A glutamate on one helix of Soj, the bacterial sporulation initiation inhibitor, stood out in this binding site: an acidic side chain directly beside a leucine, on a largely helical surface. The binder was a nanobody, numbered here sequentially rather than by an antibody scheme. All structures and effects on binding came from a prediction model, so they are presumably reasonable guesses, but none was measured.

Target sequence: MAKIIAIVNQKGGVGKTTTAVNITAALALSGAKVLLCDFDPQANATSGLGVDKKIVTNSVYDMLINEALPEKCVTHTEYGDVIPSCSALAGATVELISLEKREYRLQKQLDYLRSAYDYILIDCPPSLELLTLNALCASDSILIPVQCEYYALEGLSDLMSTMRAVKRTLNPRLEIFGVLLTMFDGRTNFSNQVAQEVRRHFPGKTFKSVIPRNVRIAEAPSYGVPVFAYDRTSKGALAYMAVAEEILRK

Starting nanobody: QVQLVETGGGSVQAGDSLTLSCAASERISSFIVMGWYRQVPGKEREPVAALIPEFDFTNYADSVEGRFTISRDNAKNTMYLRMSSLKPEDTAVYYCAAKGRAPYGPPKDYWGQGTQVTVSS

The predicted pose of the binder on its target:
Amino acid sequence: MAKIIAIVNQKGGVGKTTTAVNITAALALSGAKVLLCDFDPQANATSGLGVDKKIVTNSVYDMLINEALPEKCVTHTEYGDVIPSCSALAGATVELISLEKREYRLQKQLDYLRSAYDYILIDCPPSLELLTLNALCASDSILIPVQCEYYALEGLSDLMSTMRAVKRTLNPRLEIFGVLLTMFDGRTNFSNQVAQEVRRHFPGKTFKSVIPRNVRIAEAPSYGVPVFAYDRTSKGALAYMAVAEEILRK
Amino acid sequence: QVQLVETGGGSVQAGDSLTLSCAASERISSFIVMGWYRQVPGKEREPVAALIPEFDFTNYADSVEGRFTISRDNAKNTMYLRMSSLKPEDTAVYYCAAKGRAPYGPPKDYWGQGTQVTVSS
Repeated sequence: MAKIIAIVNQKGGVGKTTTAVNITAALALSGAKVLLCDFDPQANATSGLGVDKKIVTNSVYDMLINEALPEKCVTHTEYGDVIPSCSALAGATVELISLEKREYRLQKQLDYLRSAYDYILIDCPPSLELLTLNALCASDSILIPVQCEYYALEGLSDLMSTMRAVKRTLNPRLEIFGVLLTMFDGRTNFSNQVAQEVRRHFPGKTFKSVIPRNVRIAEAPSYGVPVFAYDRTSKGALAYMAVAEEILRK
Repeated sequence: QVQLVETGGGSVQAGDSLTLSCAASERISSFIVMGWYRQVPGKEREPVAALIPEFDFTNYADSVEGRFTISRDNAKNTMYLRMSSLKPEDTAVYYCAAKGRAPYGPPKDYWGQGTQVTVSS
């Protein structure tokens, strides 16, 4: 039965989608059966795994709103399987408001796929609203990418408040899978203070591996490939492989 | 409705210390972040110090680091700013601010009315 892990942070630019794409590919390269559910209307994870948005016939929107069969929404790629996103998902919050069990629609659909995969990853939108609530209700745990900068701990506190509310009222099984430090720059005193506080507050839950700032990570999306396929010897590729190894050991 | 009330402002000489208080109508733990801002007439309001209650994490503007200390008394629902080694440049109106928790929506911002601090040469 798959572990369902939501990749969540409401702060944009922290490496959320990059983490989703590259962890999916790294786990698949290690022999795991991995599905990435692209749950962001921008569909950057879809493009990042090389899926052409123009030819997608069944997306996460169709699965969520129109109850399309989950197995028909899966696209197979060289780097793992994907449920693609599309821009129509941006309107789904409004459509969900009036629906019965509106927080559980993604859970119902992804539960049908659990027996087919070792891991199901959800790339969440950068918001803490109804789409993200669907992802949190569908998930066993959350993976939190954190860039160590001024707003990081405030954003993390906000996310923890949402997680606790979801755990109390909607999904009692929800846990923290881990916290991943991204684009880390150990040269500044402030970045080190934030990293130290994250490690102290999440003992045993902060990934040992850190994702460095790396040009190859930034370049790979324009080619529609994960960083390992773009430049397998880059510091970025090696860092995501190390993160995947930590995930496999849990 | 959340209320924040600043006290402790006043006039002091350069080198003196002063402690500001911010009494909150709710528990400190109910906020995502609390902090102090200051504003000199004709300038934009600027951050001075911040406290993130969940992590007991504090952060300071470069201009005050080492001289100012933010702290709290949870029993009194009160946040403090201890200002030492005051300089004339610290003269401003000081505001207490907080963001409330909003688990299913954007956080709400709350501000106090401000308290004047004047530092003479």

That glutamate was E154, and in the starting model the nanobody's I32, V33, I52 and K99 gathered around it. CDR2 covered the neighboring target residue L153, while CDR3 reached along the helix toward A165 and T169. Each design was built from, and compared with, the best so far, which I call the working design.

I52G was expected to reduce affinity sharply. In CDR2, I52 had rested against the target's L153 and E154, and with glycine the model found no convincing binding arrangement. Removing the side chain probably left a gap and loosened the loop. The starting sequence remained the working design.

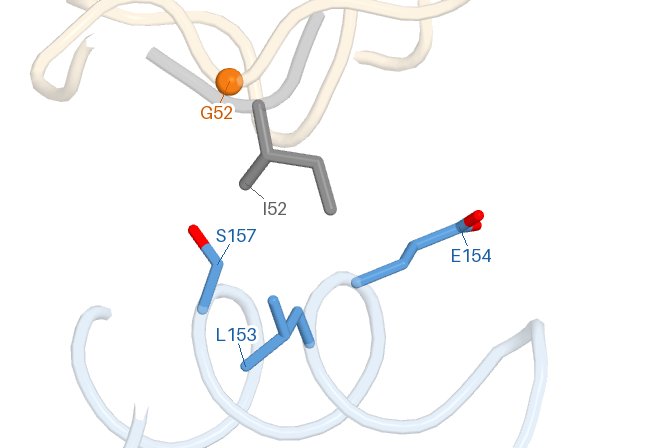
I52G overlaid on the earlier pose near L153, E154 and S157, with the old side chain gray, the new residue orange and target residues blue. These views use one predicted model apiece and draw its polar contacts as dashes; some don't hold up in repeat predictions, and the text doesn't count them.

For R101E+Y104N, the predicted effect was strongly negative. In CDR3, R101 had hydrogen-bonded to the target's S157, while Y104 lay against L133 and A165 and hydrogen-bonded to T169 and the A165 backbone. No reliable complex emerged. Glutamate might have suited the target's nearby R164 but clashed in charge with D158, and asparagine offered little nonpolar surface, so either substitution could have been responsible.

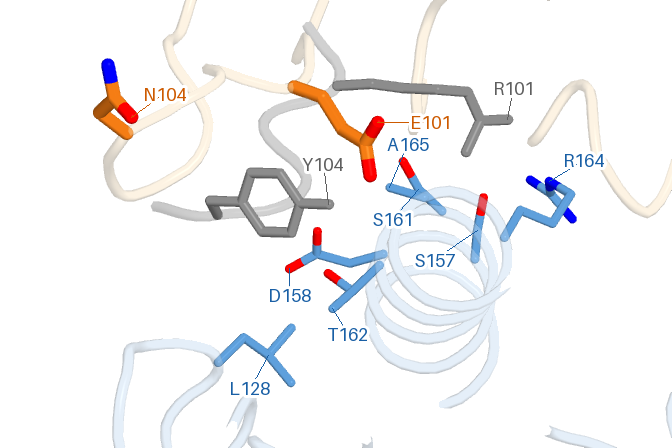
R101E+Y104N overlaid on the earlier pose, with target residues including S157, D158, R164 and A165.

F55I+R101K+P107A was expected to be a much weaker binder, and its placement was uncertain. The CDR2 residue F55 had nestled among the target's L153, L156, S157, E197, H201 and F202. Isoleucine removed that ring, lysine offered fewer hydrogen-bonding options than R101, and alanine replaced a CDR3 proline that only grazed the target's D158. This design could not separate their effects.

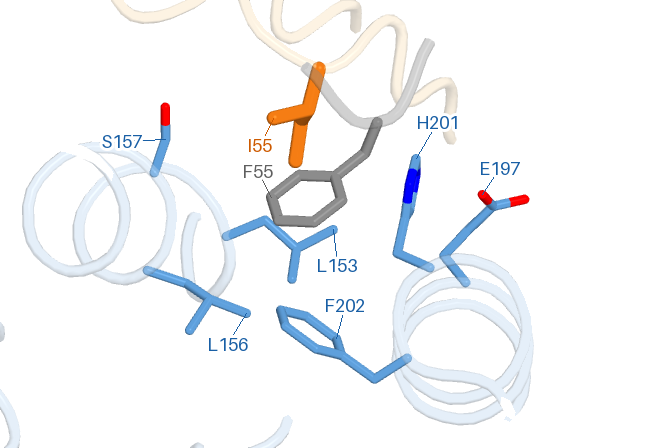
F55I beside the target's L153, L156, S157, E197, H201 and F202.

F57G was expected to hurt considerably. F57, also in CDR2, had covered the target's L153, F190 and E197, and the glycine variant could not be docked with confidence. Losing a broad nonpolar face over L153 was a plausible cause.

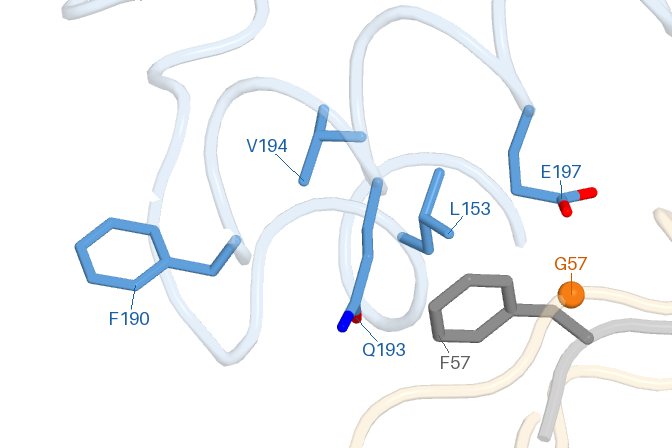
F57G with the target's L153, F190, Q193, V194 and E197.

V33P+I52T+P107L had a large negative predicted effect, leaving no dependable interface to inspect. V33 in CDR1 and I52 had both touched the target's E154. Proline may have distorted the backbone, or threonine may have been too polar beside L153, but neither could be separated from the change at 107.

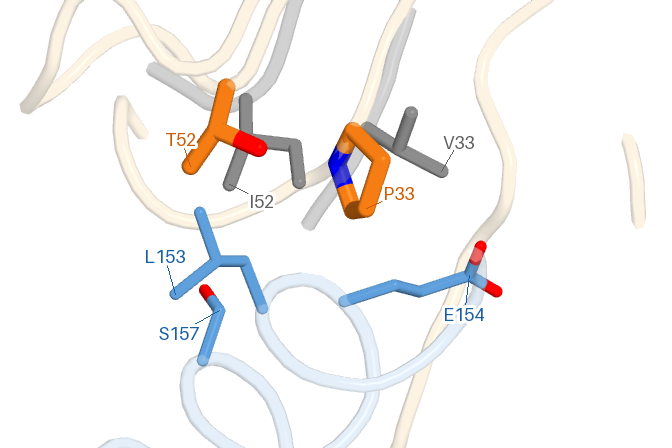
V33P and I52T overlaid on the earlier pose near the target's L153, E154 and S157.

F55I alone was expected to reduce affinity greatly, again without a credible complex. It was therefore enough to account for the earlier triple's result. Hydrophobicity by itself seemed insufficient here: a flat ring probably fitted between the target's leucines, H201 and F202 better than a shorter, branched chain.

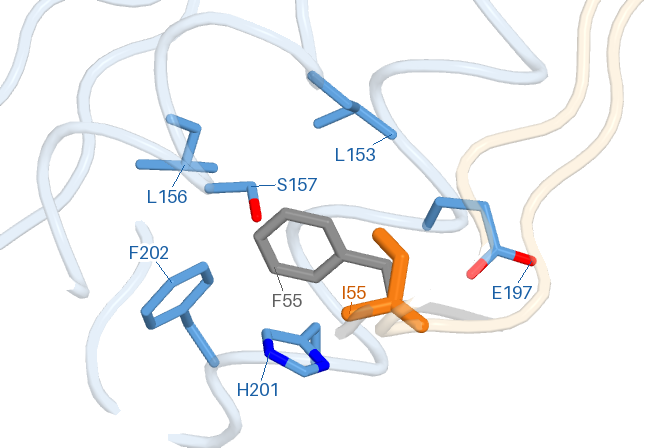
F55I among the target's L153, L156, S157, E197, H201 and F202.

With G105H, the nanobody was expected to be a far weaker binder. G105 in CDR3 had only brushed the target's L128, and the variant had no trustworthy placement, so contacts did not explain the result. The loop may have needed a backbone shape that glycine adopts easily.

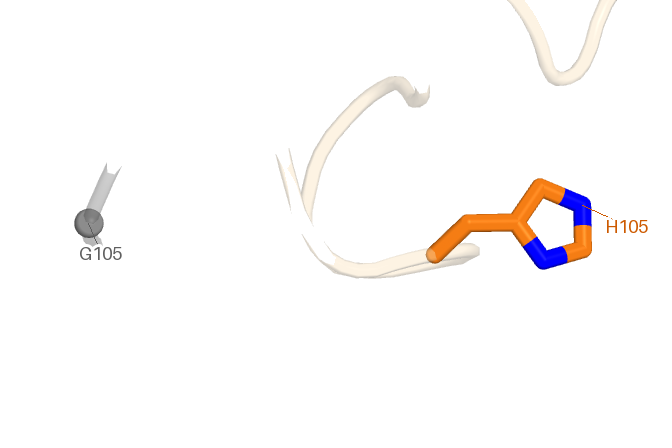
G105H overlaid on the earlier pose, with no target residue close enough to draw.

I32L+I52V+Y104G was expected to hurt badly, and the model did not settle on a complex. Leucine reshaped the CDR1 side chain lying against the target's E154 and D158, valine shortened the one against L153, and glycine removed the ring over L133 and A165. The last was the most drastic change chemically, though its share was unknown.

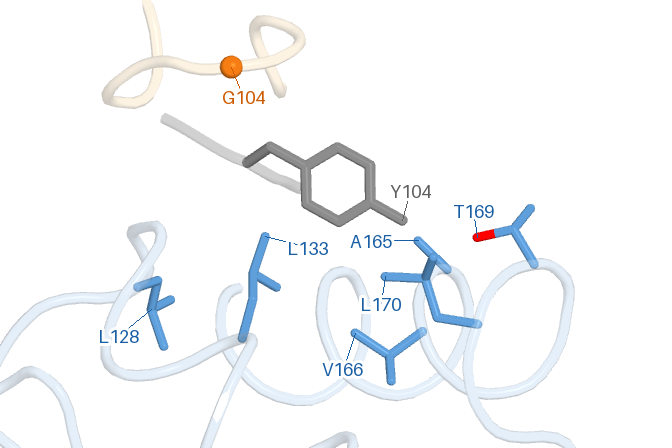
Y104G overlaid on the earlier pose near the target's L128, L133, A165, V166, T169 and L170.

The predicted effect of Y104D was also strongly negative, with no well-defined binding mode. It put a short, charged side chain where the ring had covered the target's L133 and A165. Burying a carboxylate on such a nonpolar patch would likely be costly. The starting sequence was still the working design.

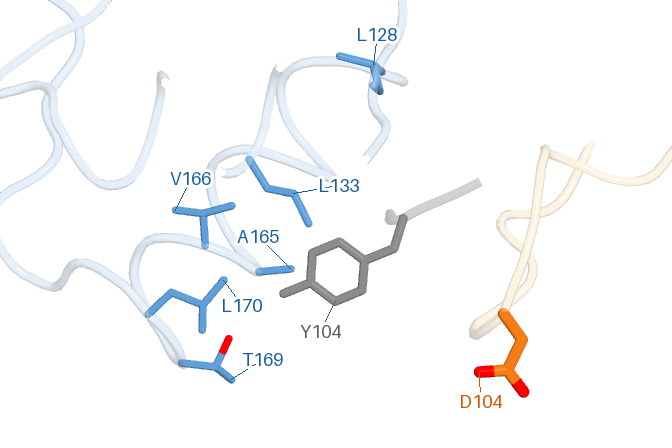
Y104D overlaid on the earlier pose, with target residues including L133, A165, V166 and L170.

V33I was expected to enhance affinity and became the working design. Like valine, isoleucine leaned on the target's E154, but its neighbors rearranged. The nanobody's I32 gained a backbone hydrogen bond to S157, and R101 formed a salt bridge with D158, while E54 and R101 lost their hydrogen bonds to S157. The benefit may have come from this resettling.

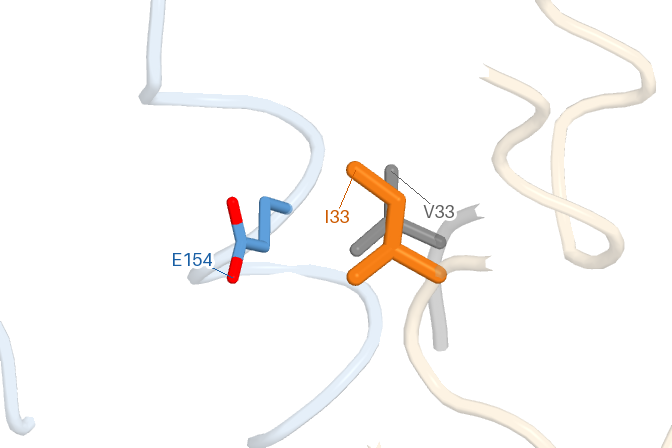
V33I next to the target's E154.

Y104F was expected to help and was carried forward. Phenylalanine kept the contacts that tyrosine made in the working design with the target's L133, A165, V166 and L170, but gave up the hydrogen bonds to T169 and the A165 backbone. The nanobody's F57 also lost contact with E197. Set beside Y104D, this suggested that the patch rewarded a nonpolar ring and did not need the hydroxyl.

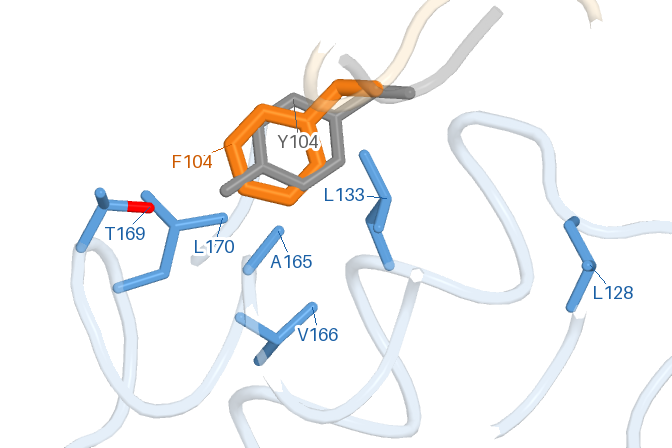
Y104F with the target's L128, L133, A165, V166, T169 and L170.

I33S+P107L was expected to be a stronger binder, and it took over as the working design. Serine stayed against the target's E154 and added a hydrogen bond, a natural pairing of hydroxyl and carboxylate. L107 only skimmed D158, where proline had by then made no lasting contact. Elsewhere, F57 regained the target's E197 and R101 left L128. The new bond was an appealing explanation, but the pair shared the credit.

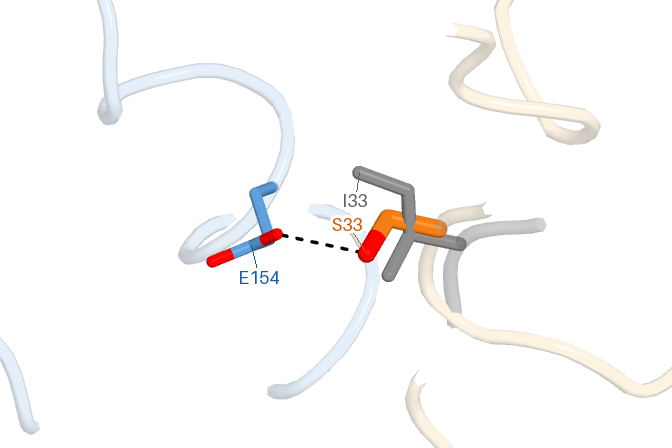
I33S beside the target's E154.

For S33A, the predicted effect was negative, so serine stayed. Alanine still touched the target's E154 but could not hydrogen-bond to it, and a salt bridge between the nanobody's K99 and E154 disappeared too. Since only a hydroxyl had been removed, this supported a real role for that group in the model.

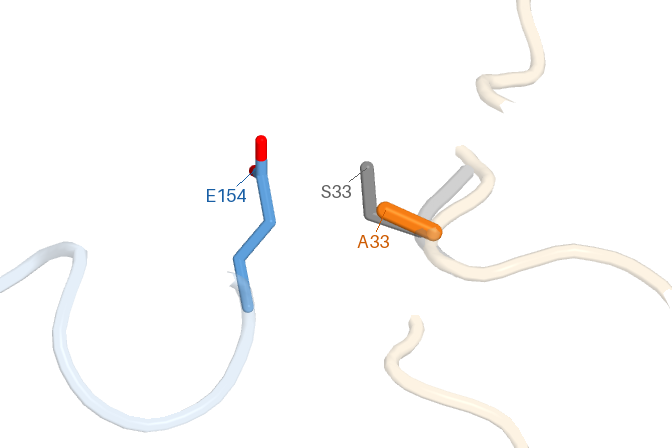
S33A beside the target's E154.

F57S+F104K was expected to reduce affinity and was not kept. S57 hydrogen-bonded to the target's E197 but no longer covered L153 or Q193, while K104 made no steady contact where phenylalanine had covered the nonpolar patch. I32's backbone bond to S157 and K99's salt bridge also went. New contacts, including the nanobody's E54 with S157 and P47 with Y150, apparently did not compensate, though the cost of each ring was unresolved.

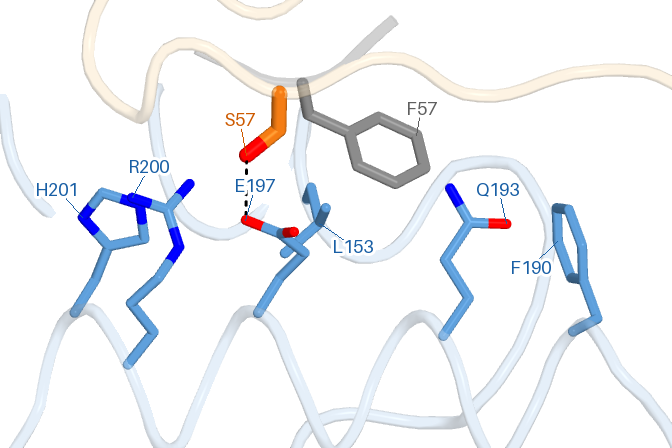
F57S with target residues including L153, F190, Q193 and E197.

G100Y+A102E+K108R was expected to enhance affinity and became the working design. None of these CDR3 positions touched the target consistently, before or after. The nanobody's I32 gained side-chain packing with S157 and R101 returned to L128, while K99 lost its salt bridge with E154. An indirect effect on loop shape was possible, but no single substitution could be credited.

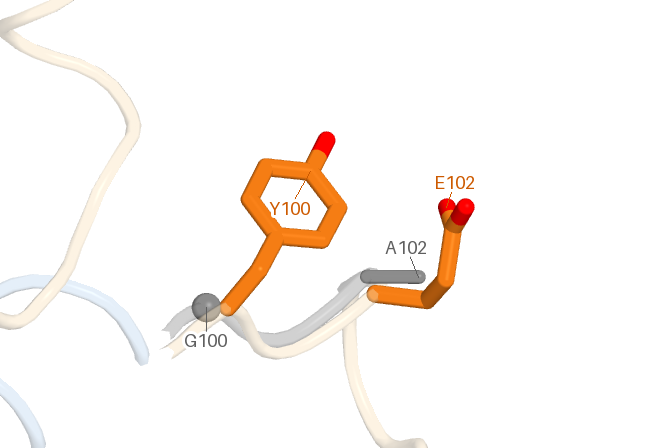
G100Y and A102E, with no target residue close enough to draw.

That design was the best overall. It carried V33S+G100Y+A102E+Y104F+P107L+K108R, had a confidently modelled interface, and was expected to be a much stronger binder than the start.

Final nanobody: QVQLVETGGGSVQAGDSLTLSCAASERISSFISMGWYRQVPGKEREPVAALIPEFDFTNYADSVEGRFTISRDNAKNTMYLRMSSLKPEDTAVYYCAAKYREPFGPLRDYWGQGTQVTVSS

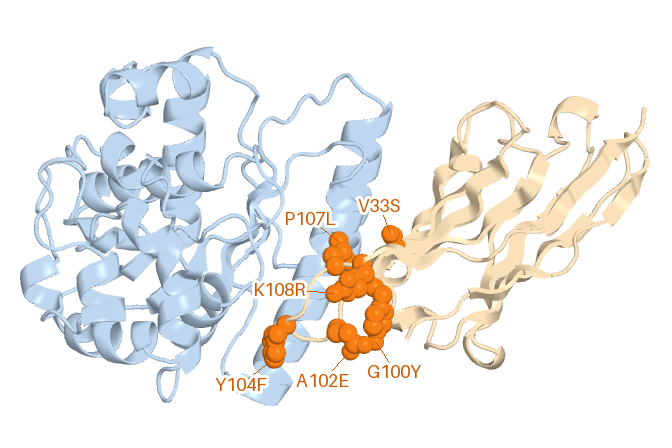
The whole final complex, with the target pale blue, the nanobody pale orange and side chains that differ from the start as orange spheres.

For this target, the predictions favored nonpolar cover on two patches. The nanobody's I52, F55 and F57 enclosed the one around L153, with the ring of F55 reaching L156, H201 and F202. F104 covered the other, formed by L133, A165, V166 and L170, where phenylalanine was preferred to tyrosine.

At the target's E154, the predictions favored a small hydrogen-bond donor at binder position 33, with serine ahead of alanine. The final model also paired the nanobody's R101 with D158, E54 with R164 and H201, N59 with Y150, and the I32 backbone with S157, though no design isolated their value. K99's salt bridge appeared dispensable. The substitutions to avoid, by these predictions, were glycine at 52 or 57, isoleucine in place of the ring at 55, charge at 104, and histidine in place of G105.